Scientist: Which surface does this minibinder cover on its target, a Brassica Fe2OG dioxygenase domain-containing protein?

The target is: MDSCFDVAGSMMEFSKHMKALGELLFELLSEALGQNSSHLKDIDCAKSQVMFCQYYPPCPQPDLTLGLSKHTDFSYLTVLLQDNIGGLQVLHDQTWIDVPPVPRALVANMGDLLQLITNDKFISAEHRVVWIFCTAYFSTMFLQHIHEG

The starting binder is: QPRDRVKVLPRYQPARDDRTRLRLALVPDDDNQVTLIIVAPADGGGGPRVRIKQFTFPNPDPKPEGELDLAQFLDFIENNPDARRQMRDALRSL

Predicted starting complex, target first:
Amino acid sequence: MDSCFDVAGSMMEFSKHMKALGELLFELLSEALGQNSSHLKDIDCAKSQVMFCQYYPPCPQPDLTLGLSKHTDFSYLTVLLQDNIGGLQVLHDQTWIDVPPVPRALVANMGDLLQLITNDKFISAEHRVVWIFCTAYFSTMFLQHIHEG
Amino acid sequence: QPRDRVKVLPRYQPARDDRTRLRLALVPDDDNQVTLIIVAPADGGGGPRVRIKQFTFPNPDPKPEGELDLAQFLDFIENNPDARRQMRDALRSL
């Protein structure tokens, strides 16, 4: 599959659908916890959404540069769309594992806040992006809603 | 604020107006399928473990050019209890 995302229409429409996907995932996660389907939404896990676009251009020394250093997400849930080049890795048992480069697959990462509010039932994984040529990520993050800090 | 944790790099600027809408172009490769990958650490006695759950579902109305309407995918999941249950059970097993 080629690596080009078809960009037709508005970011607002994409954001709406990603929000709906996130809400579905929160319903399923609530049920997985043995709670009502509305549980995580009732405590505002899906209330604030921020969308990011990340582009990693060609690097003259790709062996020496990470595209994004290792981290966990400070979010409840992160859903991302990557191109077919990949580069996303998660830490497993002290070993970095490539996330399968399934073309245009959506990838859902559990965030630190979800781990906290579920008492570690869902654990936030460290992940990174290794530098490869011309890759792009579009992600949406469901964050804690903070009005005036 | 968490909303500013990751920033768009300047060499590539995706469009931000109506003409540059992003769509999930899940090309139905060979069986009109849609793939969702869930990446989550699993429980483990010695430290973080990672589970990669990959879900592939039929694409009930594949578009020409292989474009997937995300709203249509979401409706499929909501209206198919077996598929919805499979996702829930996979999340429970994390």

Colleague: Its helices cover a largely hydrophobic helical face, target H17 to A32, while its third strand pairs with the target strand at L106 and A108. Every verdict on binding comes from a calculation, and structures too are predicted rather than measured.

Scientist: What happens with P41->A/L74->V, in the binder's third strand and first helix?

Colleague: Predicted binding is much stronger, making this the running best. Alanine supplies the backbone NH that proline lacks and hydrogen bonds to target I123. Valine still touches target A20 and L21. The pose shifts, and binder R21 and L22 bond to target D98. The freed backbone plausibly helps, though both replacements arrive together.

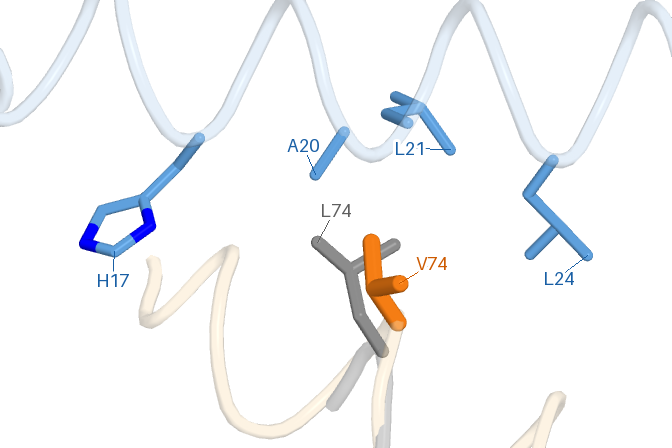
L74->V beside target A20 and L21, with the old side chain gray, the new one orange and target residues blue. Only one of the repeated predictions is pictured each time, with dashes for its possible hydrogen bonds; only those that persist from model to model count as bonds in the text.

Scientist: And R88->Q/R92->V in the second helix?

Colleague: The calculation disfavors it. Glutamine maintains contact with target E31, and valine with A32, but the hydrogen bond from binder R92 to the E31 backbone disappears. Valine's side chain cannot donate one, which may explain the cost.

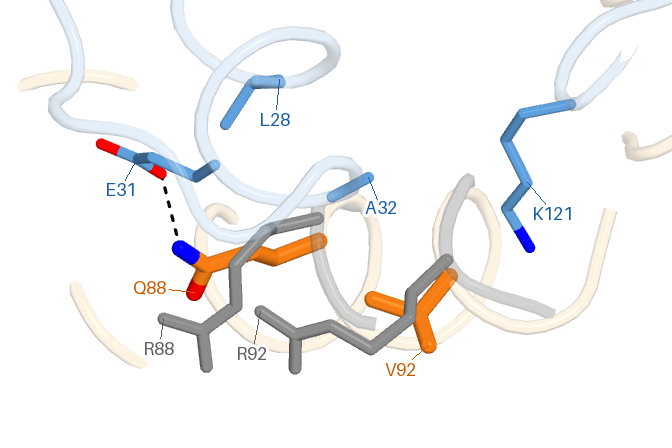
R88->Q/R92->V with target E31, A32 and K121.

Scientist: How about the loop replacements D29->P/G46->R?

Colleague: This variant is superior by the score and becomes the running best. Proline rests against target V102 and P103, a nonpolar patch that aspartate only grazes. The backbone of binder R46 bonds to target Q94, and binder T35 pairs with target R104. Either replacement could contribute.

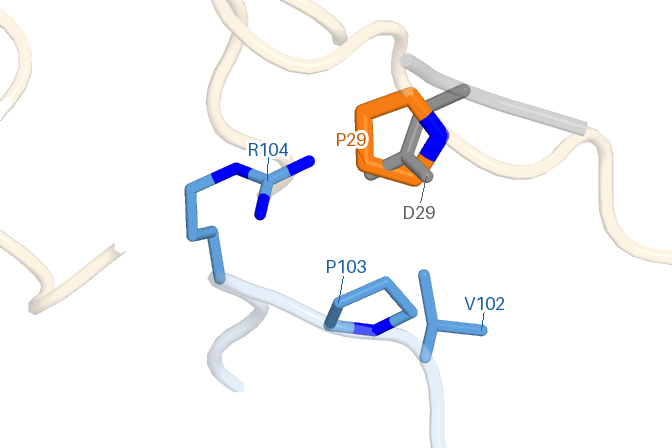
D29->P near target V102, P103 and R104.

Scientist: What does V50->L/R84->Y do, in the fourth strand and second helix?

Colleague: Predicted binding is essentially unchanged, so the running best stays. Leucine preserves the contacts with target V90 and H92. Tyrosine trades salt bridges to target E27 and E31 for broader packing and a hydrogen bond to E31, perhaps an even exchange.

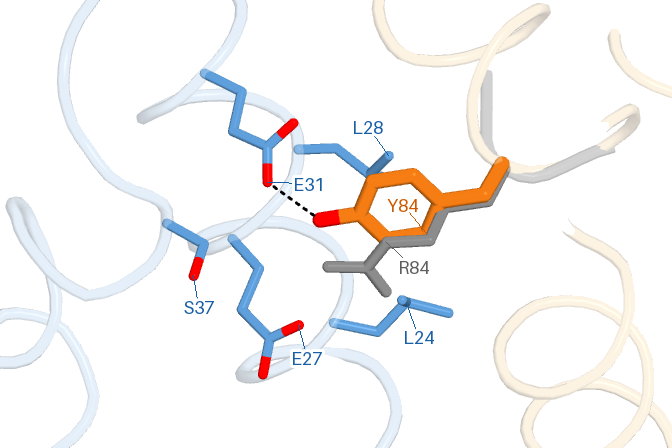
R84->Y facing target L24, E27, L28 and E31.

Scientist: And P29->D/G66->V, both in loops?

Colleague: It is strongly disfavored by the calculation. Aspartate gives up the packing against target V102 and P103, and valine finds no lasting partner. The binder shifts, losing several contacts with target D98. This suggests proline suits position 29, although valine might also strain a loop that needs glycine's flexibility.

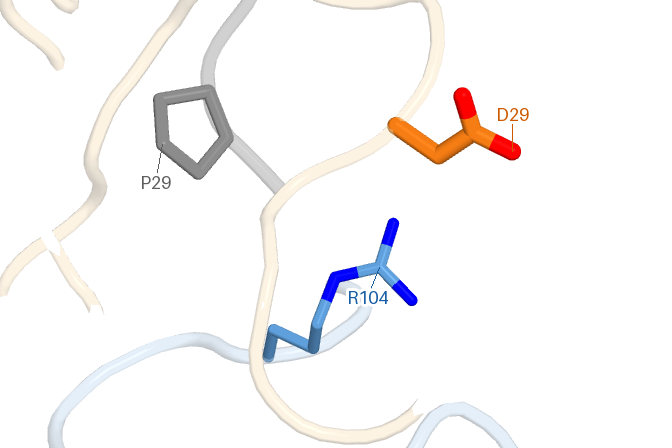
P29->D near target R104, with the old binder overlaid on the new pose.

Scientist: What of R21->L/R92->Q, in the second strand and second helix?

Colleague: Predicted binding is much weaker. Neutral leucine cannot keep the salt bridge to target D98, glutamine loses the bond to the target E31 backbone, and the pose moves. Both variants replacing R92 lose that bond and fare worse, but neither isolates it.

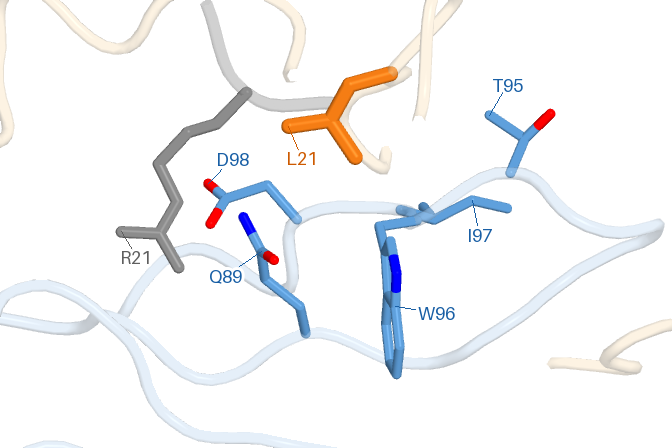
R21->L near target Q89, W96 and D98, with the old binder overlaid on the new pose.

Scientist: How does A41->S/L68->M fare, in the third strand and a loop?

Colleague: It is far inferior by the score, and the binder cannot be placed reliably. In the running best, A41 fits against target I123 and A125, and L68 against target L106. A hydroxyl may suit that nonpolar site poorly, but there are no trustworthy new contacts to check.

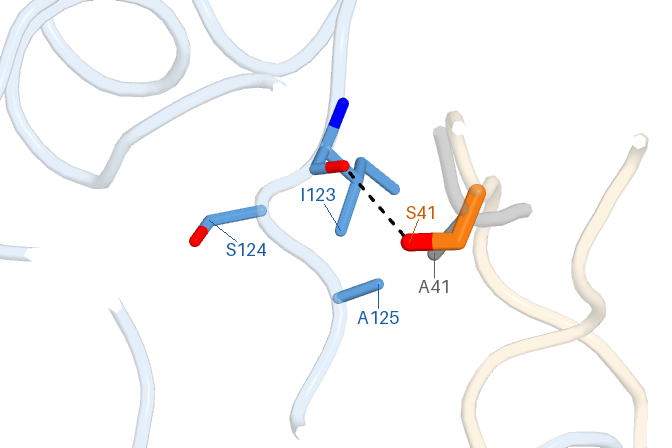
A41->S beside target I123, S124 and A125.

Scientist: And L68->V/I77->V, in that loop and the first helix?

Colleague: The two designs are about level by the score, and neither replacement is kept. Binder V68 touches target R104 instead of L106, while V77 still reaches target L24. Smaller hydrophobic side chains appear tolerable here.

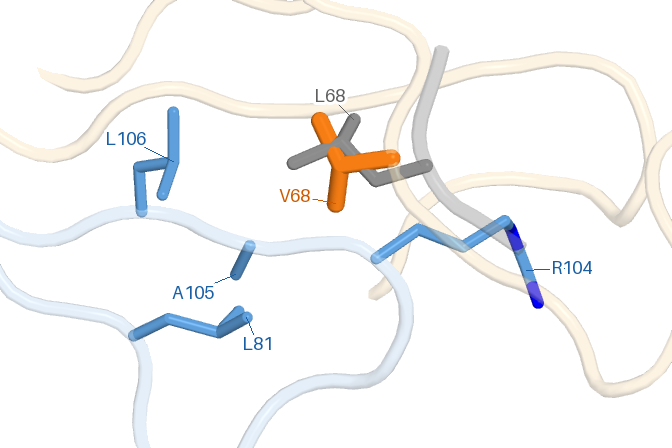
L68->V near target R104, A105 and L106.

Scientist: What comes of the loop replacements D31->E/E67->H?

Colleague: Weaker predicted binding. Position 31 loses its faint touch on target R104, position 67 has no stable partner before or after, and the pose shifts. These contacts do little to explain the result.

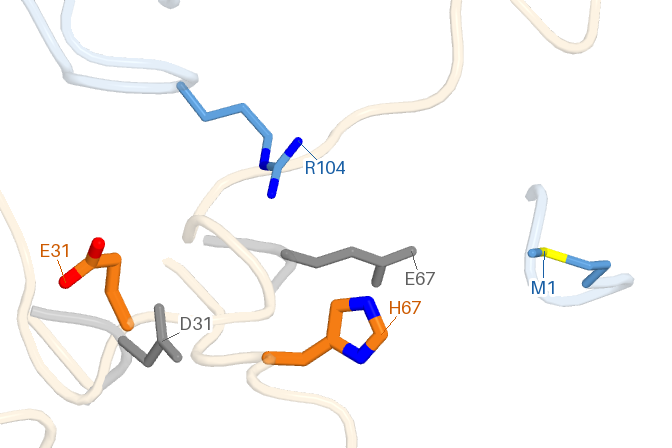
D31->E/E67->H with target M1 and R104.

Scientist: How about R11->Y/L70->V, in the first strand and first helix?

Colleague: The calculation favors it, and both replacements enter the running best. Where arginine has no steady contact, tyrosine lies against target D98 and hydrogen bonds to it. Valine retains target F14, H17, M18 and L106 and adds L21, which binder F73 relinquishes. Either the new bond or the rearranged hydrophobic packing could be responsible.

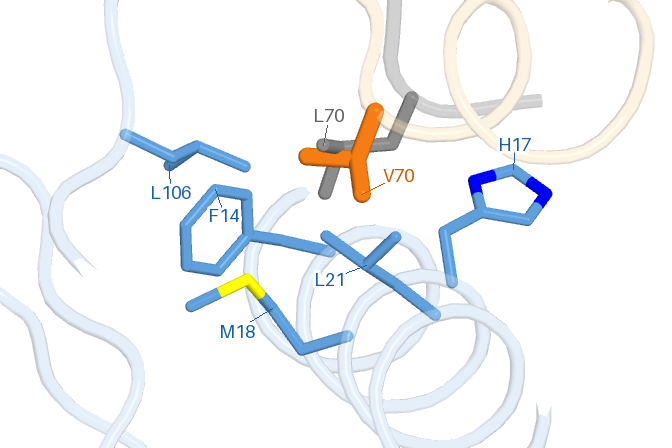
L70->V among target F14, H17, M18, L21 and L106.

Scientist: And R16->K/A40->M, in a loop and the third strand?

Colleague: That variant is inferior by the score. Position 16 moves from target P62 to F133, and the longer methionine reaches target M110, while binder V34 loses target R104. The contacts offer no clear cause.

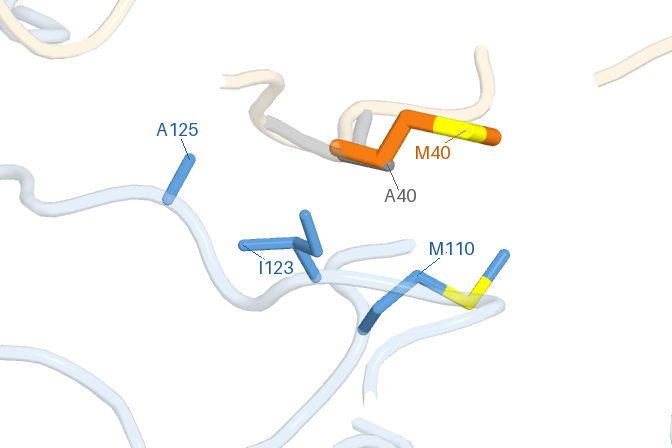
A40->M beside target M110, I123 and A125.

Scientist: What about L36->F/V50->I, in the third and fourth strands?

Colleague: Predicted binding is weaker. Phenylalanine keeps target L106 and adds L21, L25 and A108, but binder V70 and F73 lose L106. Isoleucine has the same partners as valine. The ring may crowd its neighbors, so touching more need not mean fitting better.

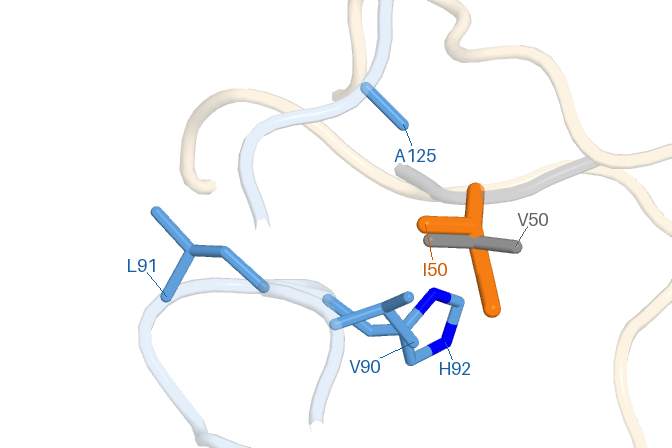
V50->I near target V90, L91 and H92.

Scientist: And V50->T/R88->W, in the fourth strand and second helix?

Colleague: It is disfavored by the calculation. Threonine bonds to the target L91 backbone but stops packing against H92. Tryptophan covers target E31 and A32 and bonds to the E31 backbone, while binder R92 loses its own bond there. The new bonds may not repay what is displaced.

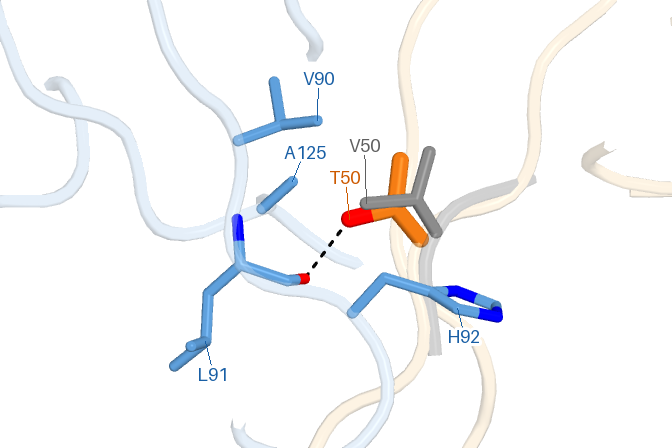
V50->T near target V90, L91 and H92.

Scientist: What happens with Y11->F/A41->P, in the first and third strands?

Colleague: Predicted binding is far weaker. Without the hydroxyl, residue 11 loses its hold on target D98. Proline still touches target I123 but cannot donate the backbone hydrogen bond. The pose shifts, and binder V39 also unpairs from target M110. Both missing donors probably matter, in unknown proportions.

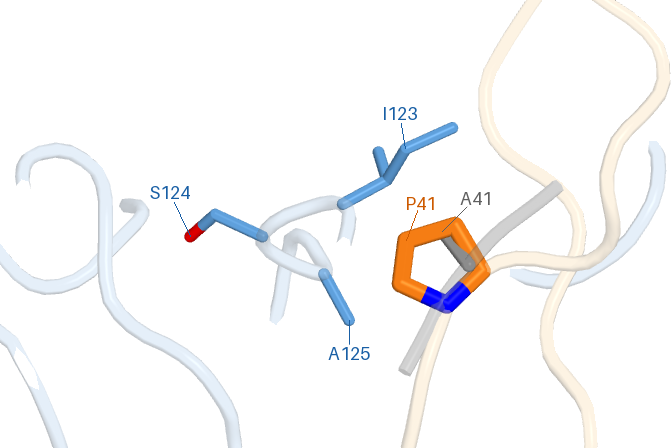
A41->P beside target I123, S124 and A125.

Scientist: And R21->F/I37->V, in the second and third strands?

Colleague: The calculation heavily disfavors it and yields no dependable pose. In the running best, R21 only brushes the target, whereas I37 pairs with target L106 and A108 and leans on V107. Shortening that central side chain or swapping a charge for a ring could disturb the fit, but this is conjecture.

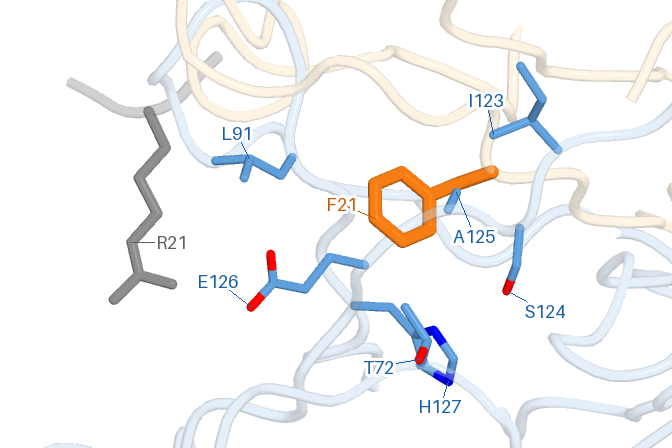
R21->F with target residues including L91, I123 and H127, the variant overlaid on the earlier design's pose.

Scientist: Which design is best overall?

Colleague: The one carrying R11->Y/D29->P/P41->A/G46->R/L70->V/L74->V. Its predicted binding is much stronger than the starting binder's, and its interface is modelled with confidence.

Its sequence is: QPRDRVKVLPYYQPARDDRTRLRLALVPPDDNQVTLIIVAAADGGRGPRVRIKQFTFPNPDPKPEGELDVAQFVDFIENNPDARRQMRDALRSL

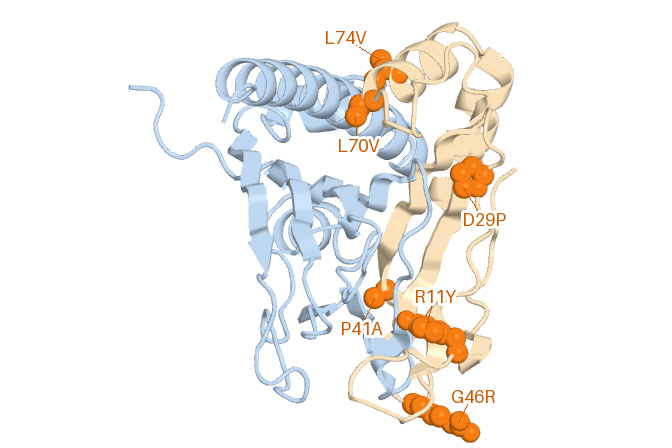
The final complex, with the target pale blue, the binder pale orange and side chains that differ from the start as orange spheres.

Scientist: So what does this target want from a binder?

Colleague: The predictions favor extended backbone pairing, from binder T35, I37 and V39 to target R104 through M110, with small, nonpolar A41 bonding to target I123. Around that, they favor tyrosine at binder 11 for target D98, proline at 29 for target V102 and P103, and arginine at 92 for the target E31 backbone. The target's helical face suits aliphatic side chains at binder 70, 74, 77 and 91, and its V90 and H92 patch accepts valine or leucine at 50.

Since replacements come in pairs, individual warnings are inferences. Still, the predictions argue against proline or serine at binder 41, extra bulk at 36 or 40, threonine at 50, shortening I37, hydrophobic replacements for R21, and removing the hydrogen bond donors of Y11 and R92.